A helix-borne tryptophan, flanked by charged and aliphatic side chains, is the most distinctive residue of this site on the Gp49 family protein from Coriobacteriia. The binder is a helical minibinder of 88 residues. All structures here are predicted, and every statement about binding is computed from their interfaces rather than measured.

Target sequence: MRIEKRVSPERVEDIIAEAEEGVWEPFPGVTIVAWRLPNGFTISDQSGCVDPSKYDRAIGLAIARDHLKAKVWQLEGYLLTQRVFDAEGF

Starting binder: SKYDEIYEKIVELFEQFYDIWDLIAEFRASGDKEYLEEAREKLEEIKEELEEFVKELKKDPEAYDNYEEYIEQLKYAIKQRLEIIESQ

Predicted starting complex, target first:
């Protein structure tokens, strides 16, 4: 059986769609977002403003989710690399 | 309200960076530089769109002041992505 050597965008979107999202606003002007991925692994990121009075929660969520998607891509890329390495005997 | 459209545009702009990650990741997985060129083209489009948005936003100084920090974060995000692409 041949190992797929590419992480598909569909797989990443499936992981994200199945992820559990937690959102916390521990301080004015800061939002922390965590994703618990379907396999139980947790990642998190944050967004904020220097001036808390100008912070917008929906914009903050968009920023943090952008960062989290990048992390999912990194994790999937690492996992693929490991699978290829194992299959090729490294 | 006047801020509804501004807020929605800023969210839309930040969300466009979300798709850029897919393109960079496709390059890293495939080695196909066409993905990097597409990412660069999308970043230039975001940059132009932001410039037009800022021009219109500055016509309302109160609104501009309210969203200026996010405008600077958008500018930084563009610069960051371009630097990543250029380092490939």
């Amino acid at each position: 059986m041949r190992i797929e050597k590419r992480v598909s965008p569909e797989r990443v979107e499936d992981i994200i769609a199945e992820a559990e999202e937690g959102v916390w606003e521990p301080f004015p002007g800061v939002t922390i977002v965590a994703w618990r991925l379907p396999n139980g692994f947790t990642i998190s990121d944050q967004s904020g403003c220097v001036d808390p009075s100008k912070y917008d929660r929906a914009i903050g969520l968009a920023i943090a989710r952008d960062h989290l998607k990048a992390k999912v891509w990194q994790l999937e890329g690492y996992l693929l690399t490991q699978r290829v390495f194992d299959a090729e005997g490294f | 309200s006047k801020y509804d459209e501004i807020y929605e545009k800023i969210v839309e702009l930040f969300e466009q960076f979300y798709d850029i990650w897919d393109l960079i990741a496709e390059f890293r997985a495939s080695g196909d530089k066409e993905y990097l060129e597409e990412a660069r083209e999308k970043l230039e489009e975001i940059k132009e769109e932001l410039e037009e948005f800022v021009k219109e936003l500055k016509k309302d100084p109160e609104a501009y002041d309210n969203y200026e920090e996010y405008i600077e974060q958008l500018k930084y995000a563009i610069k960051q992505r371009l630097e990543i692409i250029e380092s490939q």

Each candidate makes substitutions in the template, the best binder up to that point.

## Candidate 1

Glu15 to Trp with Glu69 to Asp is predicted to weaken binding. Neither this candidate nor the starting template is placed reliably on the target, so contacts cannot explain the difference.

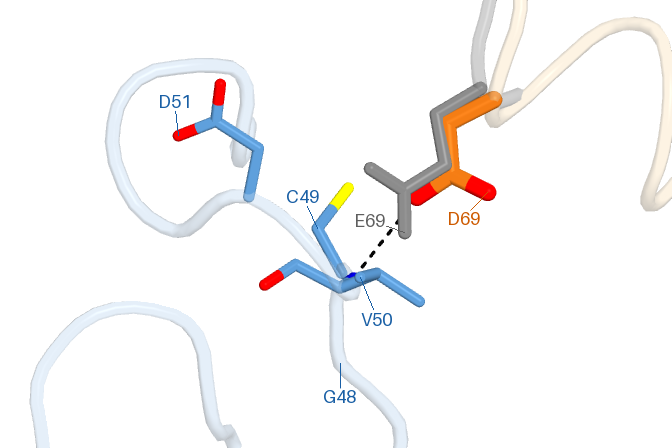
Glu69 to Asp, with the old side chain gray, the new one orange, and target Gly48, Cys49, Val50 and Asp51 blue. The close-ups each come from a single predicted structure, whose polar contacts are dashed; only those that persist from model to model count as bonds in the text.

## Candidate 2

With Ile10 to Met and Glu15 to Trp, both in helix 1, predicted binding is reduced. Trp15 is shared with candidate 1, but it is never tested alone, and the placement remains uncertain.

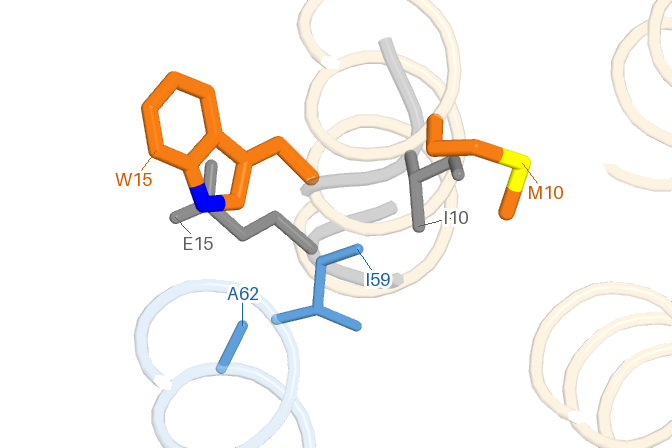
Ile10 to Met and Glu15 to Trp, with target Ile59 and Ala62.

## Candidate 3

Glu15 to Ser, Asp22 to Ala and Glu26 to Ala are together predicted to be tolerated. Removing these acidic groups from helix 1 yields no dependable binding mode, and the template stands.

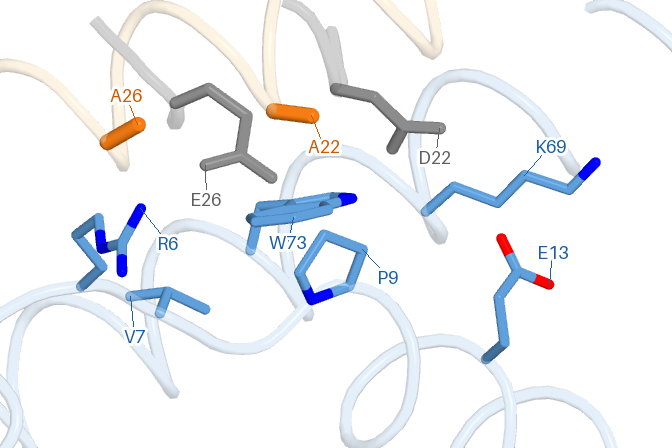
Asp22 to Ala and Glu26 to Ala, with target Arg6, Pro9, Lys69 and Trp73.

## Candidate 4

Tyr18 to Thr leaves predicted binding essentially unchanged. Because the binder's position is unresolved, this says little about the ring's value in a formed interface.

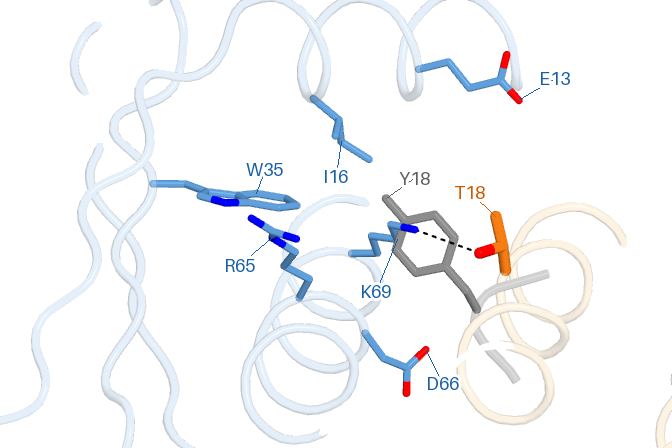
Tyr18 to Thr, with target Arg65, Asp66 and Lys69.

## Candidate 5

Tyr70 to Phe, in helix 3, is predicted to destabilize the complex. Only a hydroxyl is removed, suggesting a polar role for it, though neither model is trustworthy enough to identify a partner.

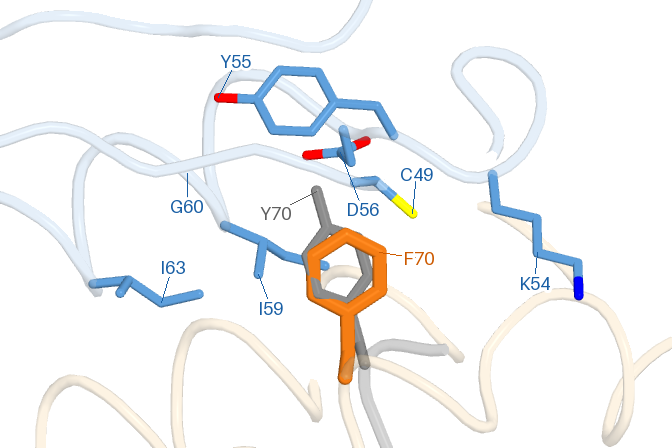
Tyr70 to Phe, with target Tyr55, Asp56 and Ile59.

## Candidate 6

After Asn66 to Asp, predicted binding is about the same. The added negative charge in helix 3 does not settle the binder's orientation.

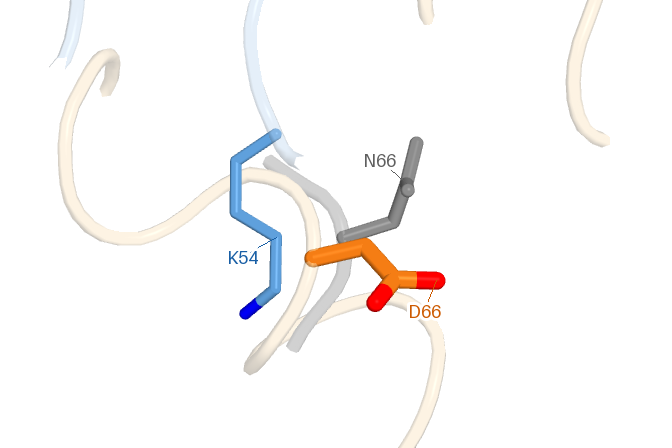
Asn66 to Asp, with target Lys54.

## Candidate 7

Combining Asp19 to Tyr, Ala29 to Gln and Tyr70 to Val is predicted to be damaging. Loss of binder Tyr70 may contribute, as in candidate 5, but no credible contacts are available to apportion the effect.

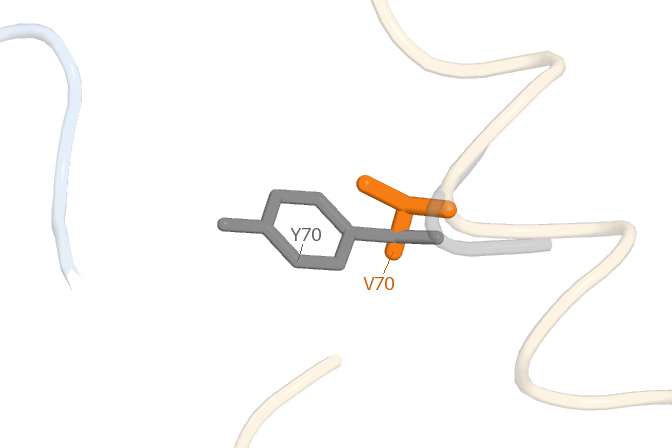
Tyr70 to Val, with the old binder overlaid on the new pose and no target residue near enough to draw.

## Candidate 8

Glu26 to Lys, Asn66 to Asp and Gln73 to Phe give weaker predicted binding. The geometry is again too uncertain to supply a reason, and the starting design remains the template.

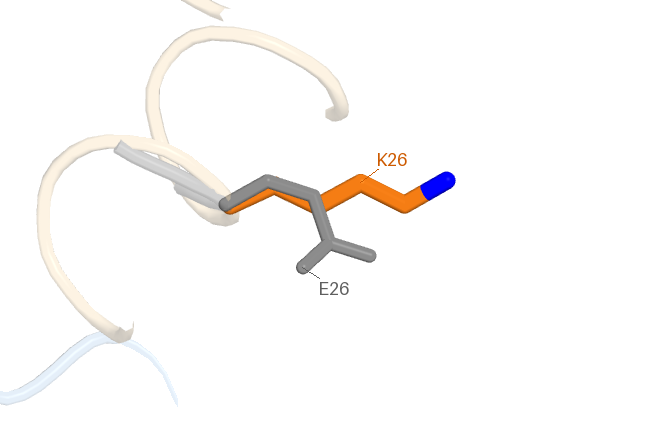
Glu26 to Lys, with the old binder overlaid on the new pose and no target residue within drawing range.

## Candidate 9

Tyr7 to Lys, in helix 1, is predicted to strengthen binding greatly. The binder now has a defined position, with Lys7 lying against target Asp56 and forming a salt bridge to it. A flexible cation complements this loop carboxylate as neutral tyrosine cannot, and plausibly helps fix the helix in register. This candidate becomes the template.

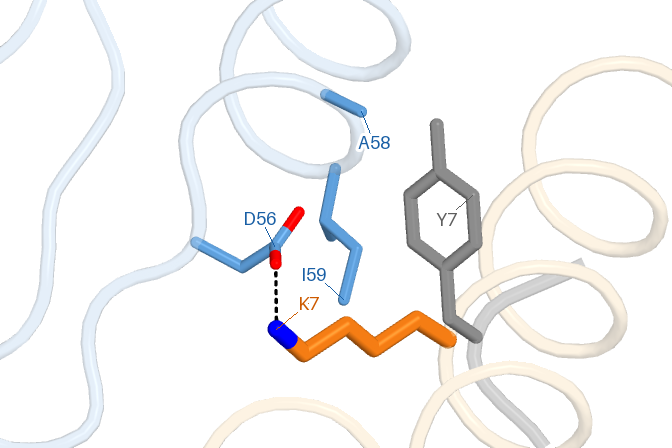
Tyr7 to Lys, with target Asp56, Ala58 and Ile59.

## Candidate 10

Asp22 to Phe is predicted to be tolerated, without displacing the template. Both side chains rest against target Pro9 and Trp73. Phenylalanine forfeits the salt bridge to target Lys69 and the hydrogen bond to Trp73, and binder Tyr18 and Trp21 lose contacts nearby. It also removes a negative charge close to target Glu13, so the effects may cancel.

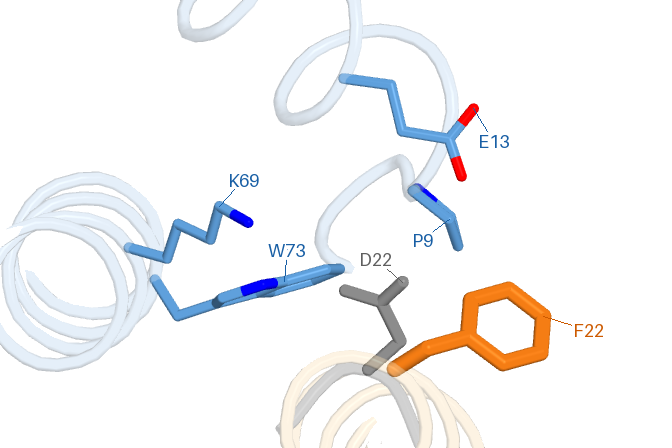
Asp22 to Phe, with target Pro9, Glu13, Lys69 and Trp73.

## Candidate 11

Ala25 to Ile, Asp65 to Pro and Glu69 to Asn are predicted to destabilize the complex severely. Binder Ile25 reaches target Val12 as well as Trp73, but helix 3 loses polar links to the target's loop. Proline gives up the salt bridge and backbone hydrogen bond to target Lys54, while the shorter asparagine loses the hydrogen bond to the target Val50 backbone and only grazes Cys49. These losses probably dominate, although none is isolated.

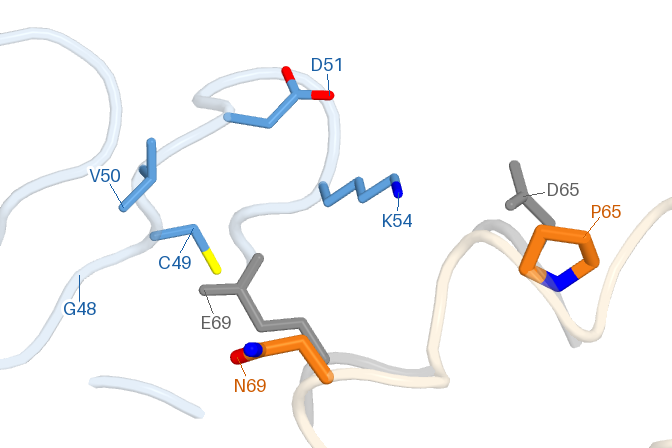
Glu69 to Asn and Asp65 to Pro, with target Cys49, Val50 and Lys54.

## Candidate 12

With Ala25 to Gly and Asn66 to Gln, predicted binding is improved. Asparagine scarcely reaches target Lys54, whereas the longer glutamine lies against it and hydrogen-bonds to the target Ser53 backbone. Binder Glu69 gains a hydrogen bond to the target Asp51 backbone, and binder Tyr18 meets target Arg65. Glycine retains little contact with target Trp73, making glutamine the likelier, though unproven, contributor. Both enter the template.

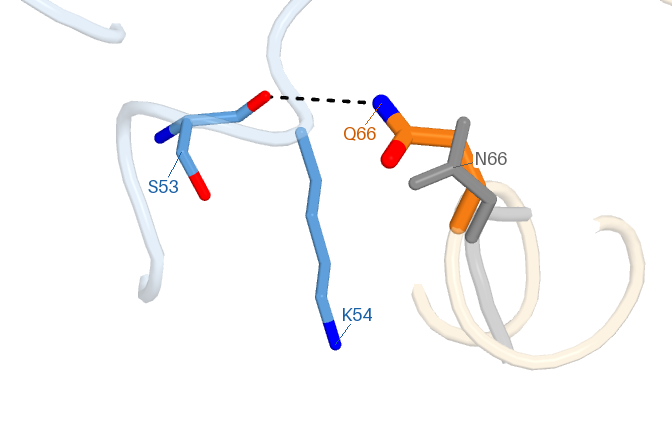
Asn66 to Gln, with target Ser53 and Lys54.

## Candidate 13

Phe14 to Pro with Gln66 to Glu is predicted to be highly damaging. The phenyl ring covers target Ile59 and Ile63; proline instead meets Ala62 and Asp66 and may distort binder helix 1, where neighbouring contacts rearrange. Glutamate loses the hydrogen bond to target Ser53 and only brushes the loop. Either substitution could be responsible, and neither is kept.

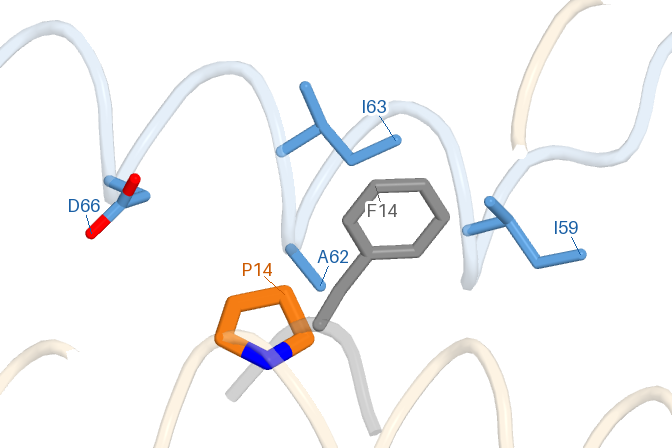
Phe14 to Pro, with target Ile59, Ala62, Ile63 and Asp66.

## Candidate 14

Asp22 to Lys, Tyr67 to Phe and Arg81 to Ile are jointly predicted to be advantageous. Binder Lys22 replaces a like-charge approach to target Glu13 with a salt bridge, and binder Tyr18 gains a hydrogen bond to that glutamate while losing other contacts. Binder Phe67 preserves the ring contact with target Ile59. Isoleucine abandons arginine's salt bridge to target Asp66, so the net gain may conceal a cost. All three pass into the template.

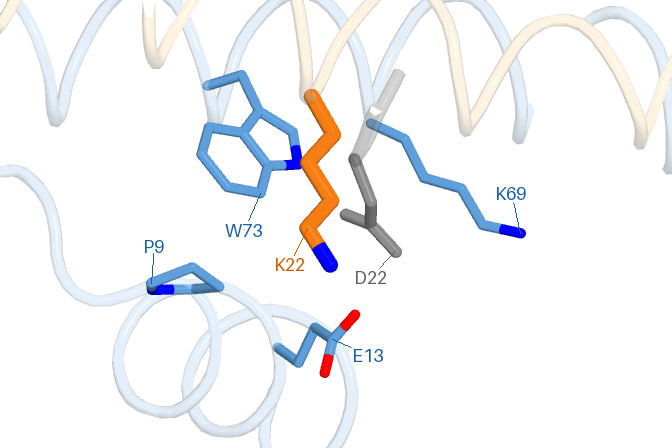
Asp22 to Lys, with target Pro9, Glu13, Lys69 and Trp73.

## Candidate 15

After Phe17 to Leu and Lys22 to Asp, predicted binding is much weaker. The smaller leucine loses contact with target Asp66. Aspartate recovers its bonds to target Lys69 and Trp73, but the salt bridge to Glu13 disappears, as do the hydrogen bonds from binder Tyr18 to target Glu13 and Trp73. The losses apparently outweigh the gains, and the template stands.

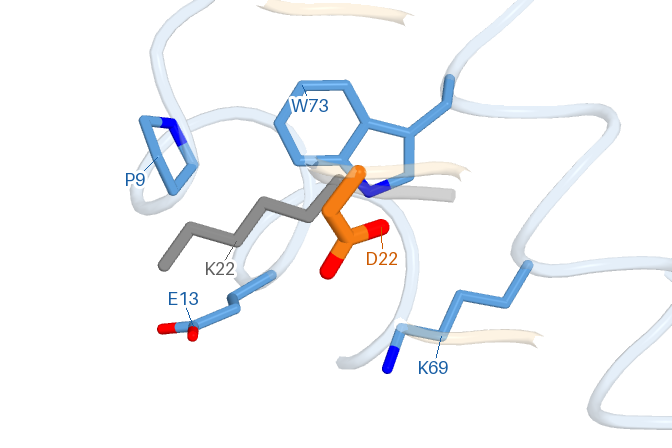
Lys22 to Asp, with target Pro9, Glu13, Lys69 and Trp73.

## Candidate 16

Phe17 to Leu, Lys22 to Asp and Ile81 to Arg are predicted to stabilize the complex, and all are retained. Binder Asp22 again pairs with target Lys69, and binder Leu17 only skims target Asp66. Arginine, however, restores the salt bridge to Asp66, which also gains backbone-mediated hydrogen bonds with binder Tyr18 and Trp21. Arg81 alone separates this candidate from candidate 15, so in this background its predicted benefit is large.

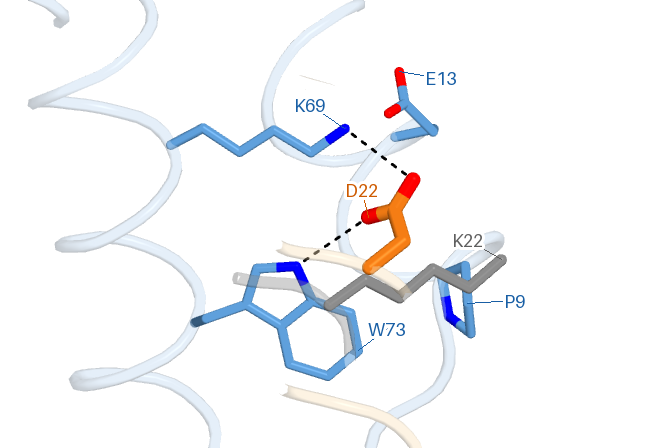
Lys22 to Asp in this candidate, with target Pro9, Glu13, Lys69 and Trp73.

## What the predictions favor

Candidate 16 is the best overall, with a confidently modelled interface and far stronger predicted binding than the start. It differs from the start by carrying Lys7, Leu17, Gly25, Gln66 and Phe67.

Final binder: SKYDEIKEKIVELFEQLYDIWDLIGEFRASGDKEYLEEAREKLEEIKEELEEFVKELKKDPEAYDQFEEYIEQLKYAIKQRLEIIESQ

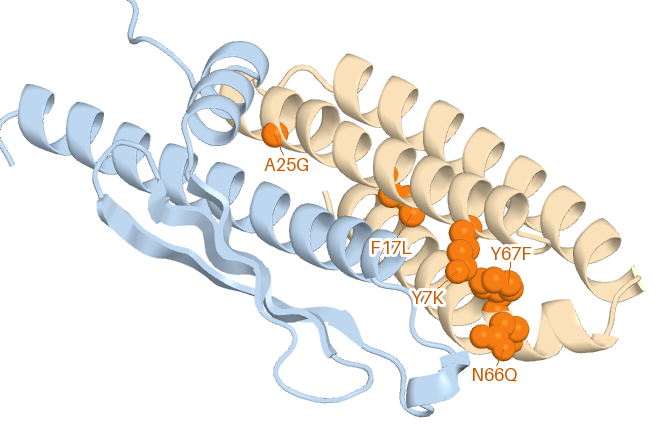
The final complex, with the target pale blue, the binder pale orange and side chains that differ from the start as orange spheres.

The predictions most clearly favor cations opposite two target aspartates: binder Lys7 at Asp56 and binder Arg81 at Asp66. Between them, target Ile59 is covered by binder Ile10, Val11, Phe14, Phe67 and Tyr70, suggesting a need for aliphatic and aromatic side chains. Binder Tyr18 and Trp21 extend this aromatic surface to target Asp66 and Lys69.

Along the target loop from Cys49 to Asp56, the models favor polar partners: binder Asp65 for target Lys54, and binder Gln66, Glu69 and Tyr70 for the loop's backbone. Binder position 22, beside target Trp73, appears more permissive, accepting aspartate, phenylalanine or lysine depending on context.

The predictions argue against removing the hydroxyl of binder Tyr70, or leaving target Asp66 without its arginine when the binder carries Leu17 and Asp22. Proline at binder positions 14 or 65, a shorter side chain at 69 and tryptophan at 15 also appear unfavorable, although that evidence comes only from combined substitutions.